Researcher: The target is a bacterial nucleotidyltransferase domain-containing protein: MTMLIQVDEHLATQEITPELLDYIVQKIVREINPQKIILFGSRARGDFRPDSDIDLFIVYDGEEPNRTVLRRLGHLLWGYPFGVDMIVNKPEQVRQNLEGRNPLYLYHIFQDGMVLYERR

The starting binder is a nanobody: EVQLVESGGGLVQPGGSLRLSCVGSGRNVSLMPRGWYRQAPGQEPEFLARITFPGETEYADSVKGRFTISRDLAKSTVYLQMDYLKPEDTAVYYCNAENRLNGFDAWGQGTQVTVSS

Predicted complex (target, then binder):
């Protein structure tokens, strides 16, 4: 079955550049108005391979359930030559995991990460 | 390994203009907030302007309306356009790159701006 989907030409690339990251960030911001977007994982650490996924941690303070938000973002970014992995948290989840000293939050996201967007 | 190199400083008459450039190299420098600071002899460093990865800008009140920060992501370069320069703008101008999550901070060696008749 052939899907008739409008292709976003700006996303039709395998090359992960700062310009592509900026474009992805702006699409996410327009779609869900998040509080913050953090790049983490190998691309934030600098030990990535060319085919490594883009790992994004998204702080979302809106009313929709995180699963619904993640599904919308997947629809927005699915089917392009690059891979994107996304984690969506409410601000309280972030606070609780940091207070609980969750290593994913303390080290992989909030120490090794790079803030790509933060709402004023 | 993050390196920043400023250029574009020099001698200029009051009322003149200069454009400073800050070329960055190294891991993820294009993703970092970039800023401009200046320091005159015997004074504390003064924040001037910052631009974030998404392109949001912030200016010190002392330069708002006269200085404009901009960037070119493809070249990892940040610019400071300085208009209506005054003798009190005389200083060494530095750019930086930072990661607010972990306190990383990298600085260039600076470029001299002298505003004099």
């Amino acid at each position: 079955m052939t899907m008739l989907i409008q292709v976003d030409e700006h996303l039709a690339t395998q090359e992960i550049t700062p310009e592509l990251l900026d474009y992805i960030v702006q699409k996410i911001v327009r779609e869900i108005n998040p509080q913050k977007i953090i790049l983490f994982g190998s691309r934030a650490r600098g030990d990535f391979r060319p085919d490594s996924d883009i790992d994004l941690f998204i702080v979302y303070d809106g009313e929709e359930p995180n699963r619904t938000v993640l599904r919308r973002l997947g629809h927005l970014l699915w089917g392009y030559p690059f891979g994107v992995d996304m984690i969506v948290n409410k601000p309280e989840q972030v606070r609780q995991n940091l207070e609980g000293r969750n290593p994913l939050y303390l080290y992989h996201i909030f120490q090794d990460g790079m803030v790509l967007y933060e709402r004023r | 390994e993050v390196q920043l190199v400023e250029s574009g400083g020099g001698l200029v008459q009051p009322g003149g203009s200069l454009r400073l450039s800050c070329v960055g190299s190294g891991r993820n420098v294009s993703l970092m907030p970039r800023g401009w600071y200046r320091q005159a002899p015997g004074q504390e460093p003064e924040f001037l302007a910052r631009i974030t990865f998404p392109g949001e800008t912030e200016y010190a009140d002392s330069v708002k309306g006269r200085f404009t920060i901009s960037r070119d992501l493809a070249k990892s370069t940040v610019y400071l356009q300085m208009d209506y320069l005054k003798p009190e703008d005389t200083a060494v101008y530095y750019c930086n790159a930072e990661n607010r999550l972990n306190g990383f901070d990298a600085w260039g060696q600076g470029t001299q701006v002298t505003v004099s008749s």

How does it sit?

Modeller: Structures and outcomes here are all computed, with no laboratory measurement behind them. Numbering runs sequentially along each chain, not by an antibody scheme.

The binder's Leu31 in CDR1 and Phe53 in CDR2 share a hydrophobic patch formed by the target's Pro18, Leu21 and Leu116. Also in CDR1, Arg27 and Asn28 hydrogen-bond to the target's backbone from Arg43 to Arg45. CDR3 lies along the target's stretch from Phe110 to Glu118, and the framework touches the target's Glu19.

Researcher: Taking binder mutations against the best design so far, the incumbent, is binding impaired by methionine in place of Phe53 and alanine in place of Asn99?

Modeller: Yes, the predicted impairment is large, and no reliable pose emerges. Methionine gives up the flat ring covering the hydrophobic patch, while alanine cannot make the CDR3 asparagine's hydrogen bond to the backbone of target Gly113. Either could matter.

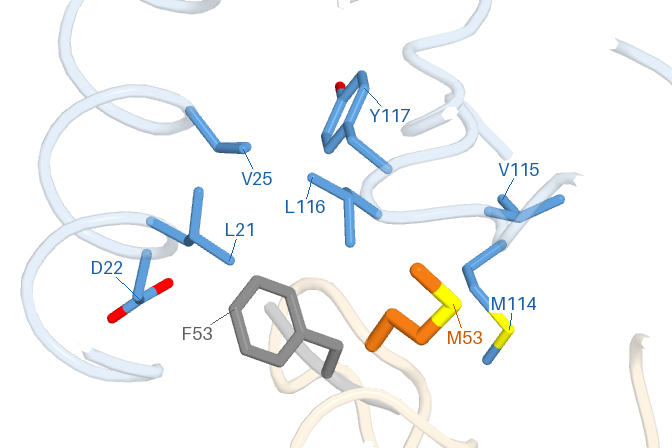
Methionine in place of Phe53, laid onto the earlier pose, with the old side chain gray, the new one orange and target residues including Leu21 and Leu116 blue. Each close-up shows one of several predicted models, with close polar atoms joined by dashes; only those that persist from model to model count as bonds in the text.

Researcher: Can you tell me whether isoleucine in place of Pro54, with alanine in place of Leu101, improves or worsens binding?

Modeller: It improves predicted binding, so this variant becomes the incumbent. In CDR2, proline touched the target's Leu116 and Tyr117. Isoleucine keeps Tyr117, reaches Val25 and Gln26, and hydrogen-bonds to Gln26 through its backbone. In CDR3, alanine retains only target Phe110 from leucine's broad footprint. The binder's framework Arg71 gains a salt bridge to target Asp22, and binder Asn99 a hydrogen bond to target Val115's backbone. The nanobody may be settling differently, though neither mutation can be credited alone.

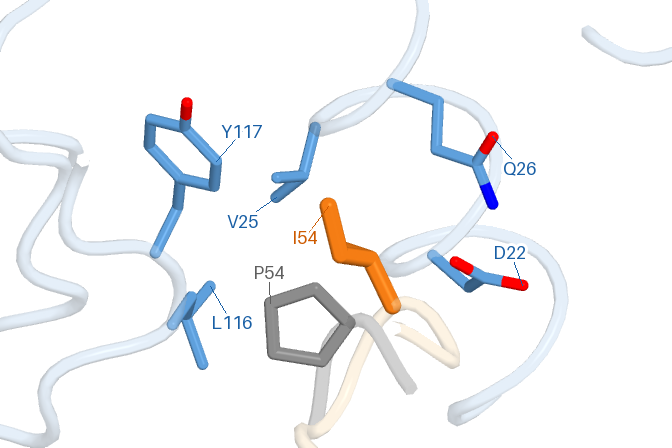
Isoleucine in place of Pro54, near the target's Val25, Gln26 and Tyr117.

Researcher: Is tyrosine in place of Asn28, with isoleucine in place of Ala101, an upgrade or a downgrade?

Modeller: A steep predicted downgrade, with no dependable pose. Asn28's small amide bonds to the backbone of the target's Arg43 and Ala44, which a bulky ring probably cannot imitate. Isoleucine might also crowd target Phe110.

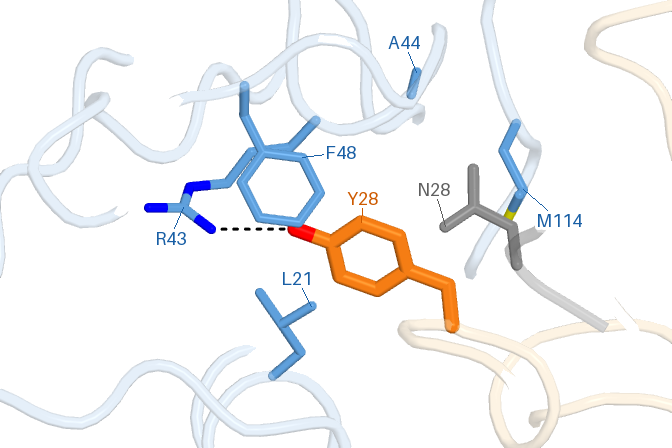
Tyrosine in place of Asn28, near the target's Arg43, Ala44 and Met114.

Researcher: Is binding lost with leucine in place of Arg27 and tyrosine in place of Phe53?

Modeller: Yes, predicted binding declines sharply, and the placement becomes uncertain. Leucine cannot supply arginine's hydrogen bond to the backbone of target Gly46, and tyrosine brings a hydroxyl to a largely greasy patch.

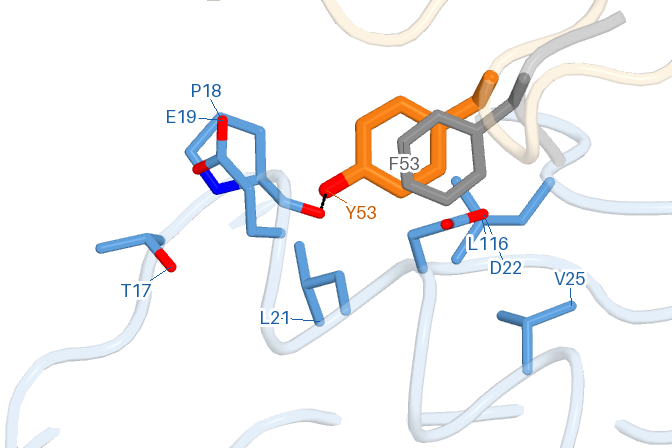
Tyrosine in place of Phe53, near the target's Pro18, Leu21, Asp22 and Leu116.

Researcher: Which direction does affinity move with aspartate in place of both Asn28 and Asn102?

Modeller: Far downward in the prediction, with no trustworthy pose. Both asparagines bond to target backbone, CDR3's Asn102 at the target's Gln111. Aspartate has a similar shape but cannot donate a hydrogen bond, so it would suit backbone carbonyls poorly.

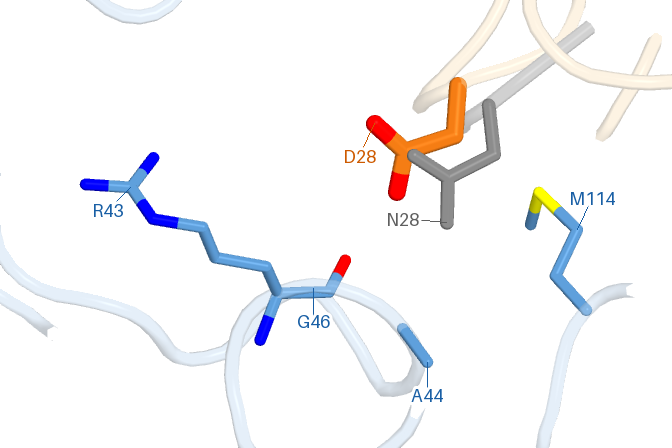
Aspartate in place of Asn28, near the target's Arg43 and Ala44.

Researcher: Is it correct to say that lysine in place of Asn28, with leucine in place of Ile54, outperforms the incumbent?

Modeller: No, it is predicted to underperform badly and finds no settled pose. Lysine can donate hydrogen bonds but may be too long for asparagine's site. Leucine shifts the branch point of the side chain lying against target Val25.

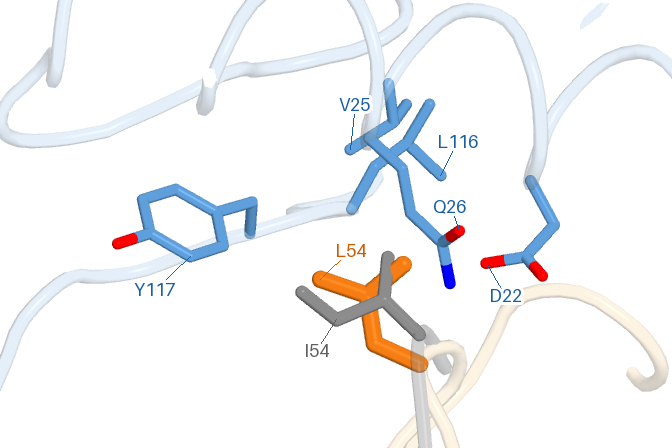
Leucine in place of Ile54, near the target's Val25, Gln26 and Tyr117.

Researcher: Is binding impaired by phenylalanine in place of Ile54 and tyrosine in place of Glu58?

Modeller: Yes, severely in the prediction, which cannot place the binder with confidence. Glu58 in CDR2 has no lasting target contact, so I suspect the ring at 54 fits poorly between the target's Val25 and Tyr117.

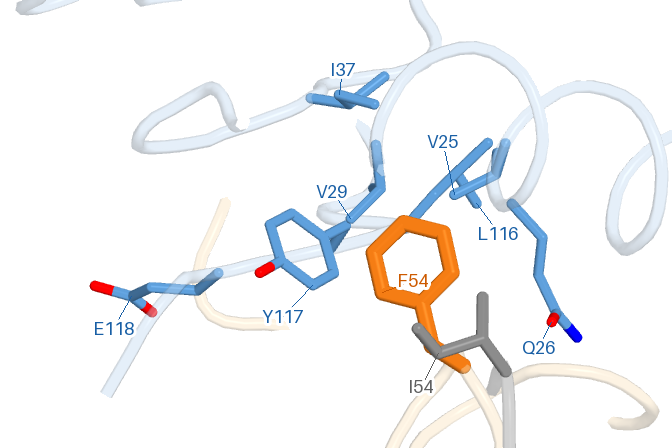
Phenylalanine in place of Ile54, laid onto the earlier pose near the target's Val25, Gln26 and Tyr117.

Researcher: Does tryptophan in place of Asn28, with lysine in place of Glu58, improve or worsen binding?

Modeller: It greatly worsens predicted binding, leaving the pose unresolved. Asn28's backbone bonds and fit against target Met114 are again at stake, although the charge reversal at 58 could contribute.

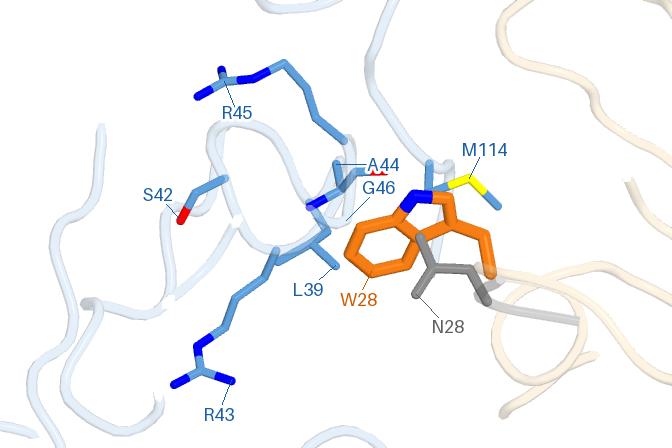
Tryptophan in place of Asn28, laid onto the earlier pose near the target's Arg43, Ala44 and Met114.

Researcher: Is alanine in place of Pro33, with serine in place of Arg100, an upgrade or a downgrade?

Modeller: A predicted upgrade, and both mutations carry forward. CDR3's Arg100 formed a salt bridge with target Glu118 at the start, but by now only grazes it and Val115. Serine hydrogen-bonds to Glu118, so a short donor may fit better than a long, mobile one. Position 33 in CDR1 makes no steady contact either way, but could influence loop shape. The gain comes despite binder Asn28 losing its bond to target Arg43.

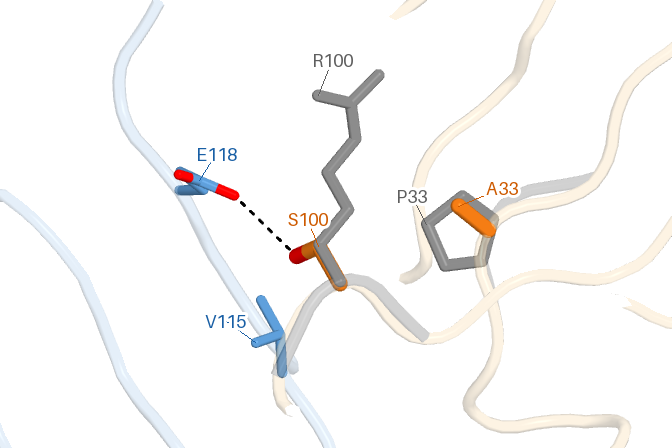
Serine in place of Arg100 and alanine in place of Pro33, with the target's Val115 and Glu118.

Researcher: Is binding lost with lysine in place of Arg27 and arginine in place of Leu31?

Modeller: Yes, modelled binding falls steeply, and no credible pose remains. Lysine keeps the positive charge beside target Gly46. Arginine at 31 seems the harsher change, putting a charge where leucine nestles among the target's Pro18, Leu21 and Leu116.

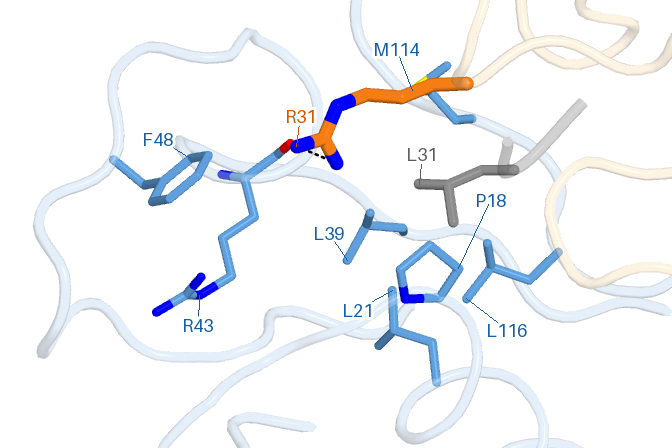
Arginine in place of Leu31, near the target's Pro18, Leu21 and Leu116.

Researcher: Which way does affinity move with valine in place of Ile54 and aspartate in place of Ser100?

Modeller: A long way down, as predicted. Valine still touches the target's Val25 and Tyr117 and has a backbone bond to Gln26, though it no longer packs against that residue. Aspartate replaces serine's hydrogen bond with a negative charge beside target Glu118, making repulsion the likelier cause.

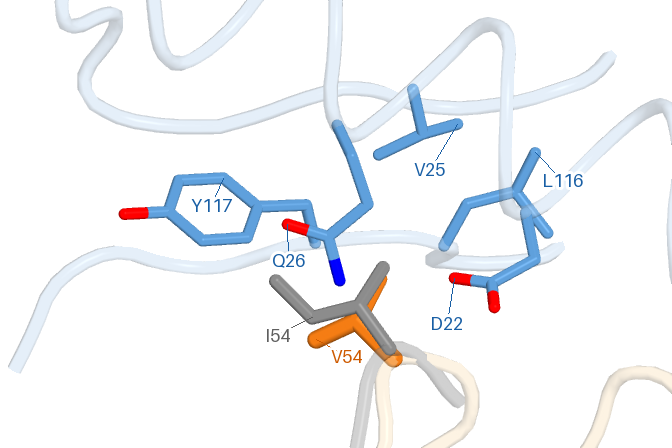
Valine in place of Ile54, near the target's Val25, Gln26 and Tyr117.

Researcher: Does serine in place of Thr52, with isoleucine in place of Phe53, outperform the incumbent?

Modeller: No, it is expected to bind far worse, and its placement is unreliable. Thr52 in CDR2 has no stable target contact. Isoleucine is hydrophobic, but may not span the target's Pro18, Leu21, Asp22 and Leu116 as the ring does.

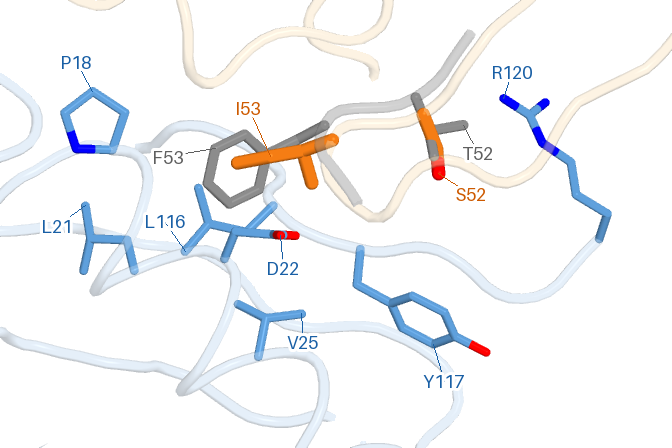
Isoleucine in place of Phe53 and serine in place of Thr52, with the target's Pro18, Leu21 and Leu116.

Researcher: Is binding impaired by leucine in place of Ile54 and tryptophan in place of Ala101?

Modeller: Yes, heavily, according to the prediction. Tryptophan spreads beyond target Phe110 to residues including Lys36, Ile38 and Phe57, and bonds to the backbone of Ile109 and Phe110. Leucine trades target Gln26 for Asp22. Meanwhile the binder loses Arg71's salt bridge, Ala74's backbone bond to target Glu19 and Asn102's packing against target Gln111. A larger local footprint may come at the expense of the overall fit.

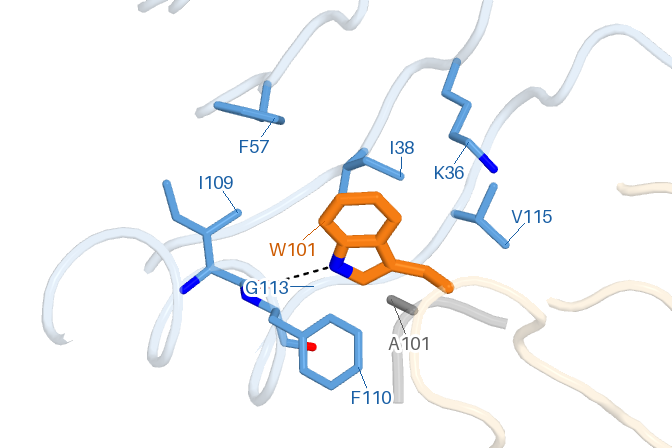
Tryptophan in place of Ala101, near the target's Ile38, Phe57, Ile109 and Phe110.

Researcher: Does restoring proline in place of Ile54 and leucine in place of Ala101 improve or worsen binding?

Modeller: It worsens predicted binding considerably. Leucine recovers its broad contacts, and proline leaves target Val25 for Leu116. The binder's Arg71, Asn99 and Ser100 lose their links to the target's Asp22, Val115 and Glu118, respectively. That supports the idea that isoleucine and alanine together allow those polar contacts.

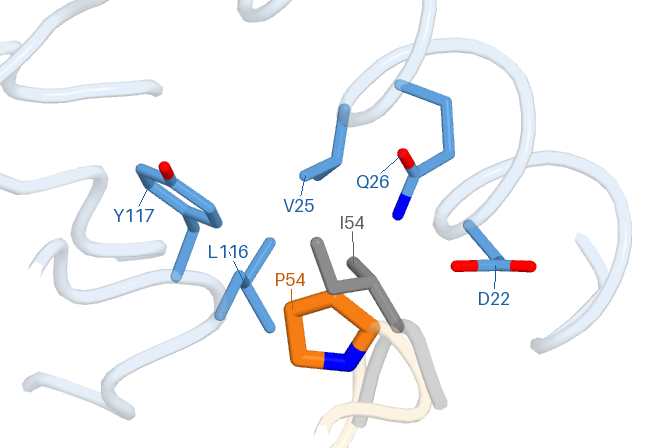
Proline in place of Ile54, near the target's Gln26, Leu116 and Tyr117.

Researcher: Is tyrosine in place of Phe53, with glutamine in place of Ile54, an upgrade or a downgrade?

Modeller: A major predicted downgrade, without a convincing pose. Both add polar groups where CDR2 meets the target's Leu21, Val25 and Leu116, and burying those groups without partners would be costly.

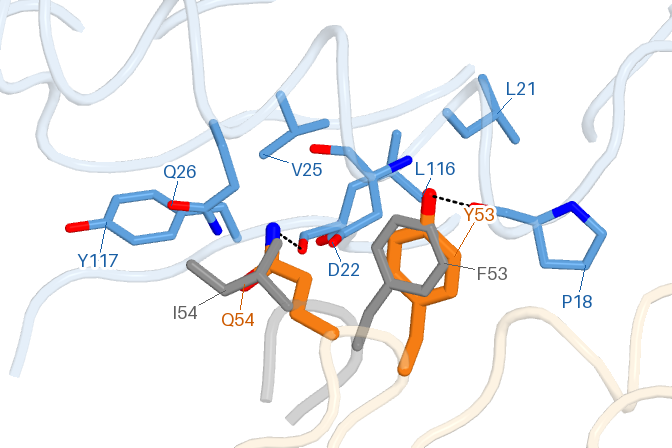
Tyrosine in place of Phe53 and glutamine in place of Ile54, near the target's Leu21, Val25 and Leu116.

Researcher: Is binding lost with lysine in place of Arg27 and proline in place of Ile54?

Modeller: Yes, predicted binding declines, though less drastically. Lysine moves from target Gly46 to Arg45, bonding to its backbone. Proline retains the target's Val25 and Tyr117, and binder Thr57 gains a backbone bond to target Arg120. But binder Arg71's salt bridge disappears again, even with Ala101 kept, which suggests proline disfavors it.

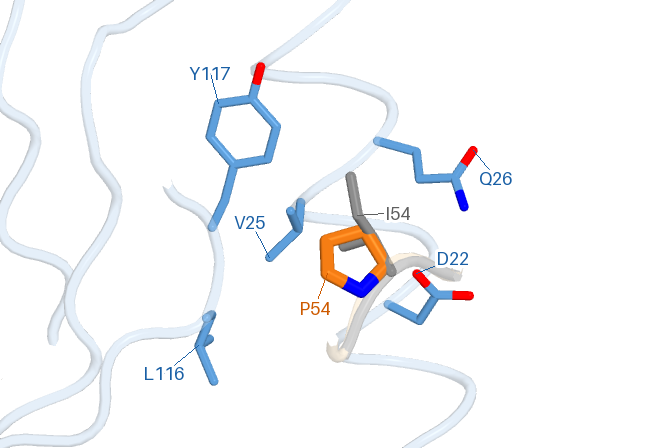
Proline in place of Ile54, near the target's Val25, Leu116 and Tyr117.

Researcher: Where does affinity move with threonine in place of Ile54 and tyrosine in place of Asn99?

Modeller: Sharply downward in the model, with the pose left in doubt. Threonine keeps the branching but offers target Val25 less hydrophobic surface. Tyrosine removes the amide that bonds to the backbone of the target's Gly113 and Val115.

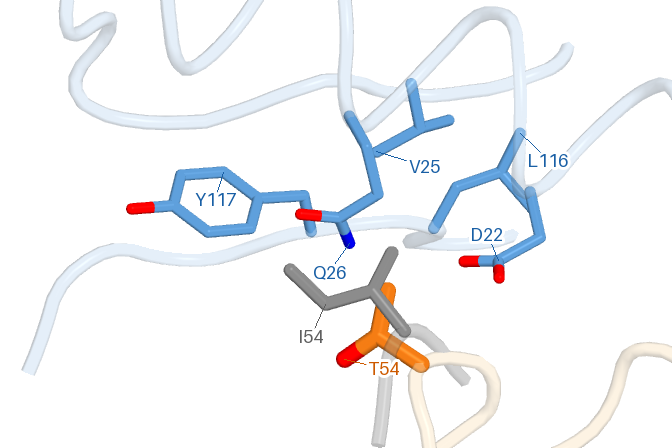
Threonine in place of Ile54, near the target's Val25, Gln26 and Tyr117.

Researcher: Is it correct that alanine in place of Ser30, with aspartate in place of Glu58, outperforms the incumbent?

Modeller: Correct, it is predicted to bind better and takes over as incumbent. In CDR1, alanine touches target Pro18 as serine did, and a methyl may suit that nonpolar ring better. Aspartate just brushes target Arg120, where glutamate had no steady contact. These small differences do not fully explain the gain.

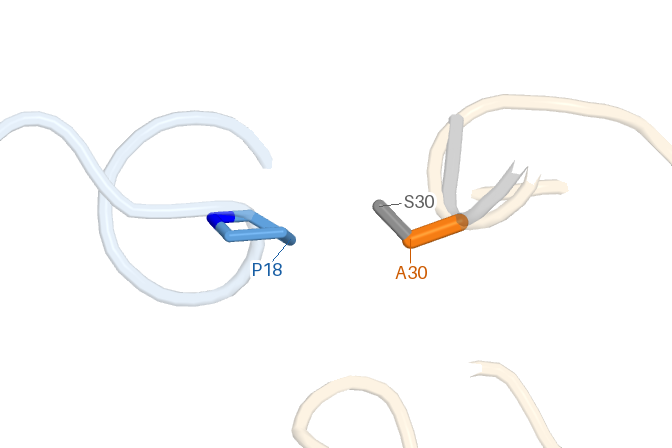
Alanine in place of Ser30, beside the target's Pro18.

Researcher: Is binding impaired by tyrosine in place of Ile54 and arginine in place of Asn99?

Modeller: Yes, the expected loss is large. Tyrosine leaves the target's Val25 and Gln26 to lie along Leu116, Tyr117 and Glu118. Arginine bonds to the target's backbone at Ala44 and Asp112 instead of Gly113 and Val115. CDR1 contacts shift too, with Arg27 losing target Arg45 and Leu31 exchanging target Leu116 for Met114. The new contacts apparently do not compensate.

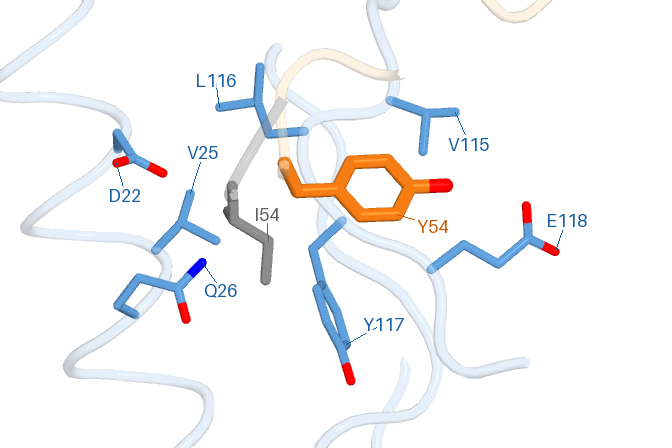
Tyrosine in place of Ile54, near the target's Val25, Leu116, Tyr117 and Glu118.

Researcher: Which design comes out best overall?

Modeller: The one carrying Ala30, Ala33, Ile54, Asp58, Ser100 and Ala101. It has a confidently modelled interface and is predicted to bind far better than the start: EVQLVESGGGLVQPGGSLRLSCVGSGRNVALMARGWYRQAPGQEPEFLARITFIGETDYADSVKGRFTISRDLAKSTVYLQMDYLKPEDTAVYYCNAENSANGFDAWGQGTQVTVSS

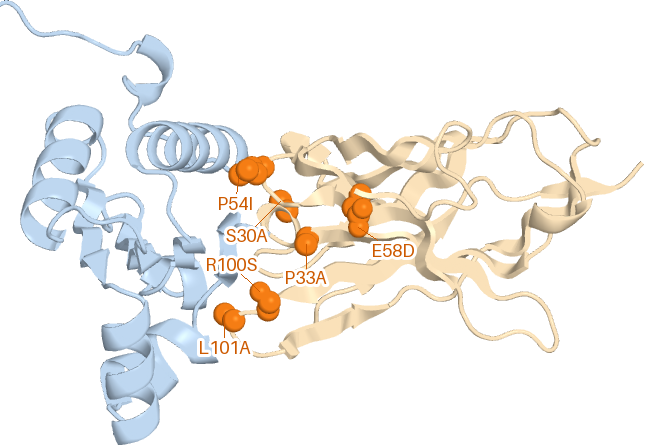
The whole final complex, with the target pale blue, the binder pale orange and side chains that differ from the start as orange spheres.

Researcher: What does this target want from a binder?

Modeller: Mutations came in pairs, so individual preferences are inferences. The predictions favor a hydrophobic center, with the binder's Leu31 and Phe53 covering the target's Pro18, Leu21 and Leu116, and binder Ile54 against the target's Val25, Gln26 and Tyr117. Around it, they favor keeping the binder's Arg27 and its asparagines at 28, 99 and 102 for hydrogen bonds to target backbone, along with framework Arg71's salt bridge to target Asp22. Small side chains suit the edges: alanine at 30 beside target Pro18, serine at 100 beside target Glu118, and alanine at 101 beside target Phe110.

They argue against added charge or polarity in the hydrophobic center, rings at 54, replacing those asparagines, an acid facing target Glu118, and bulk at 101 that gains local contacts while others are lost.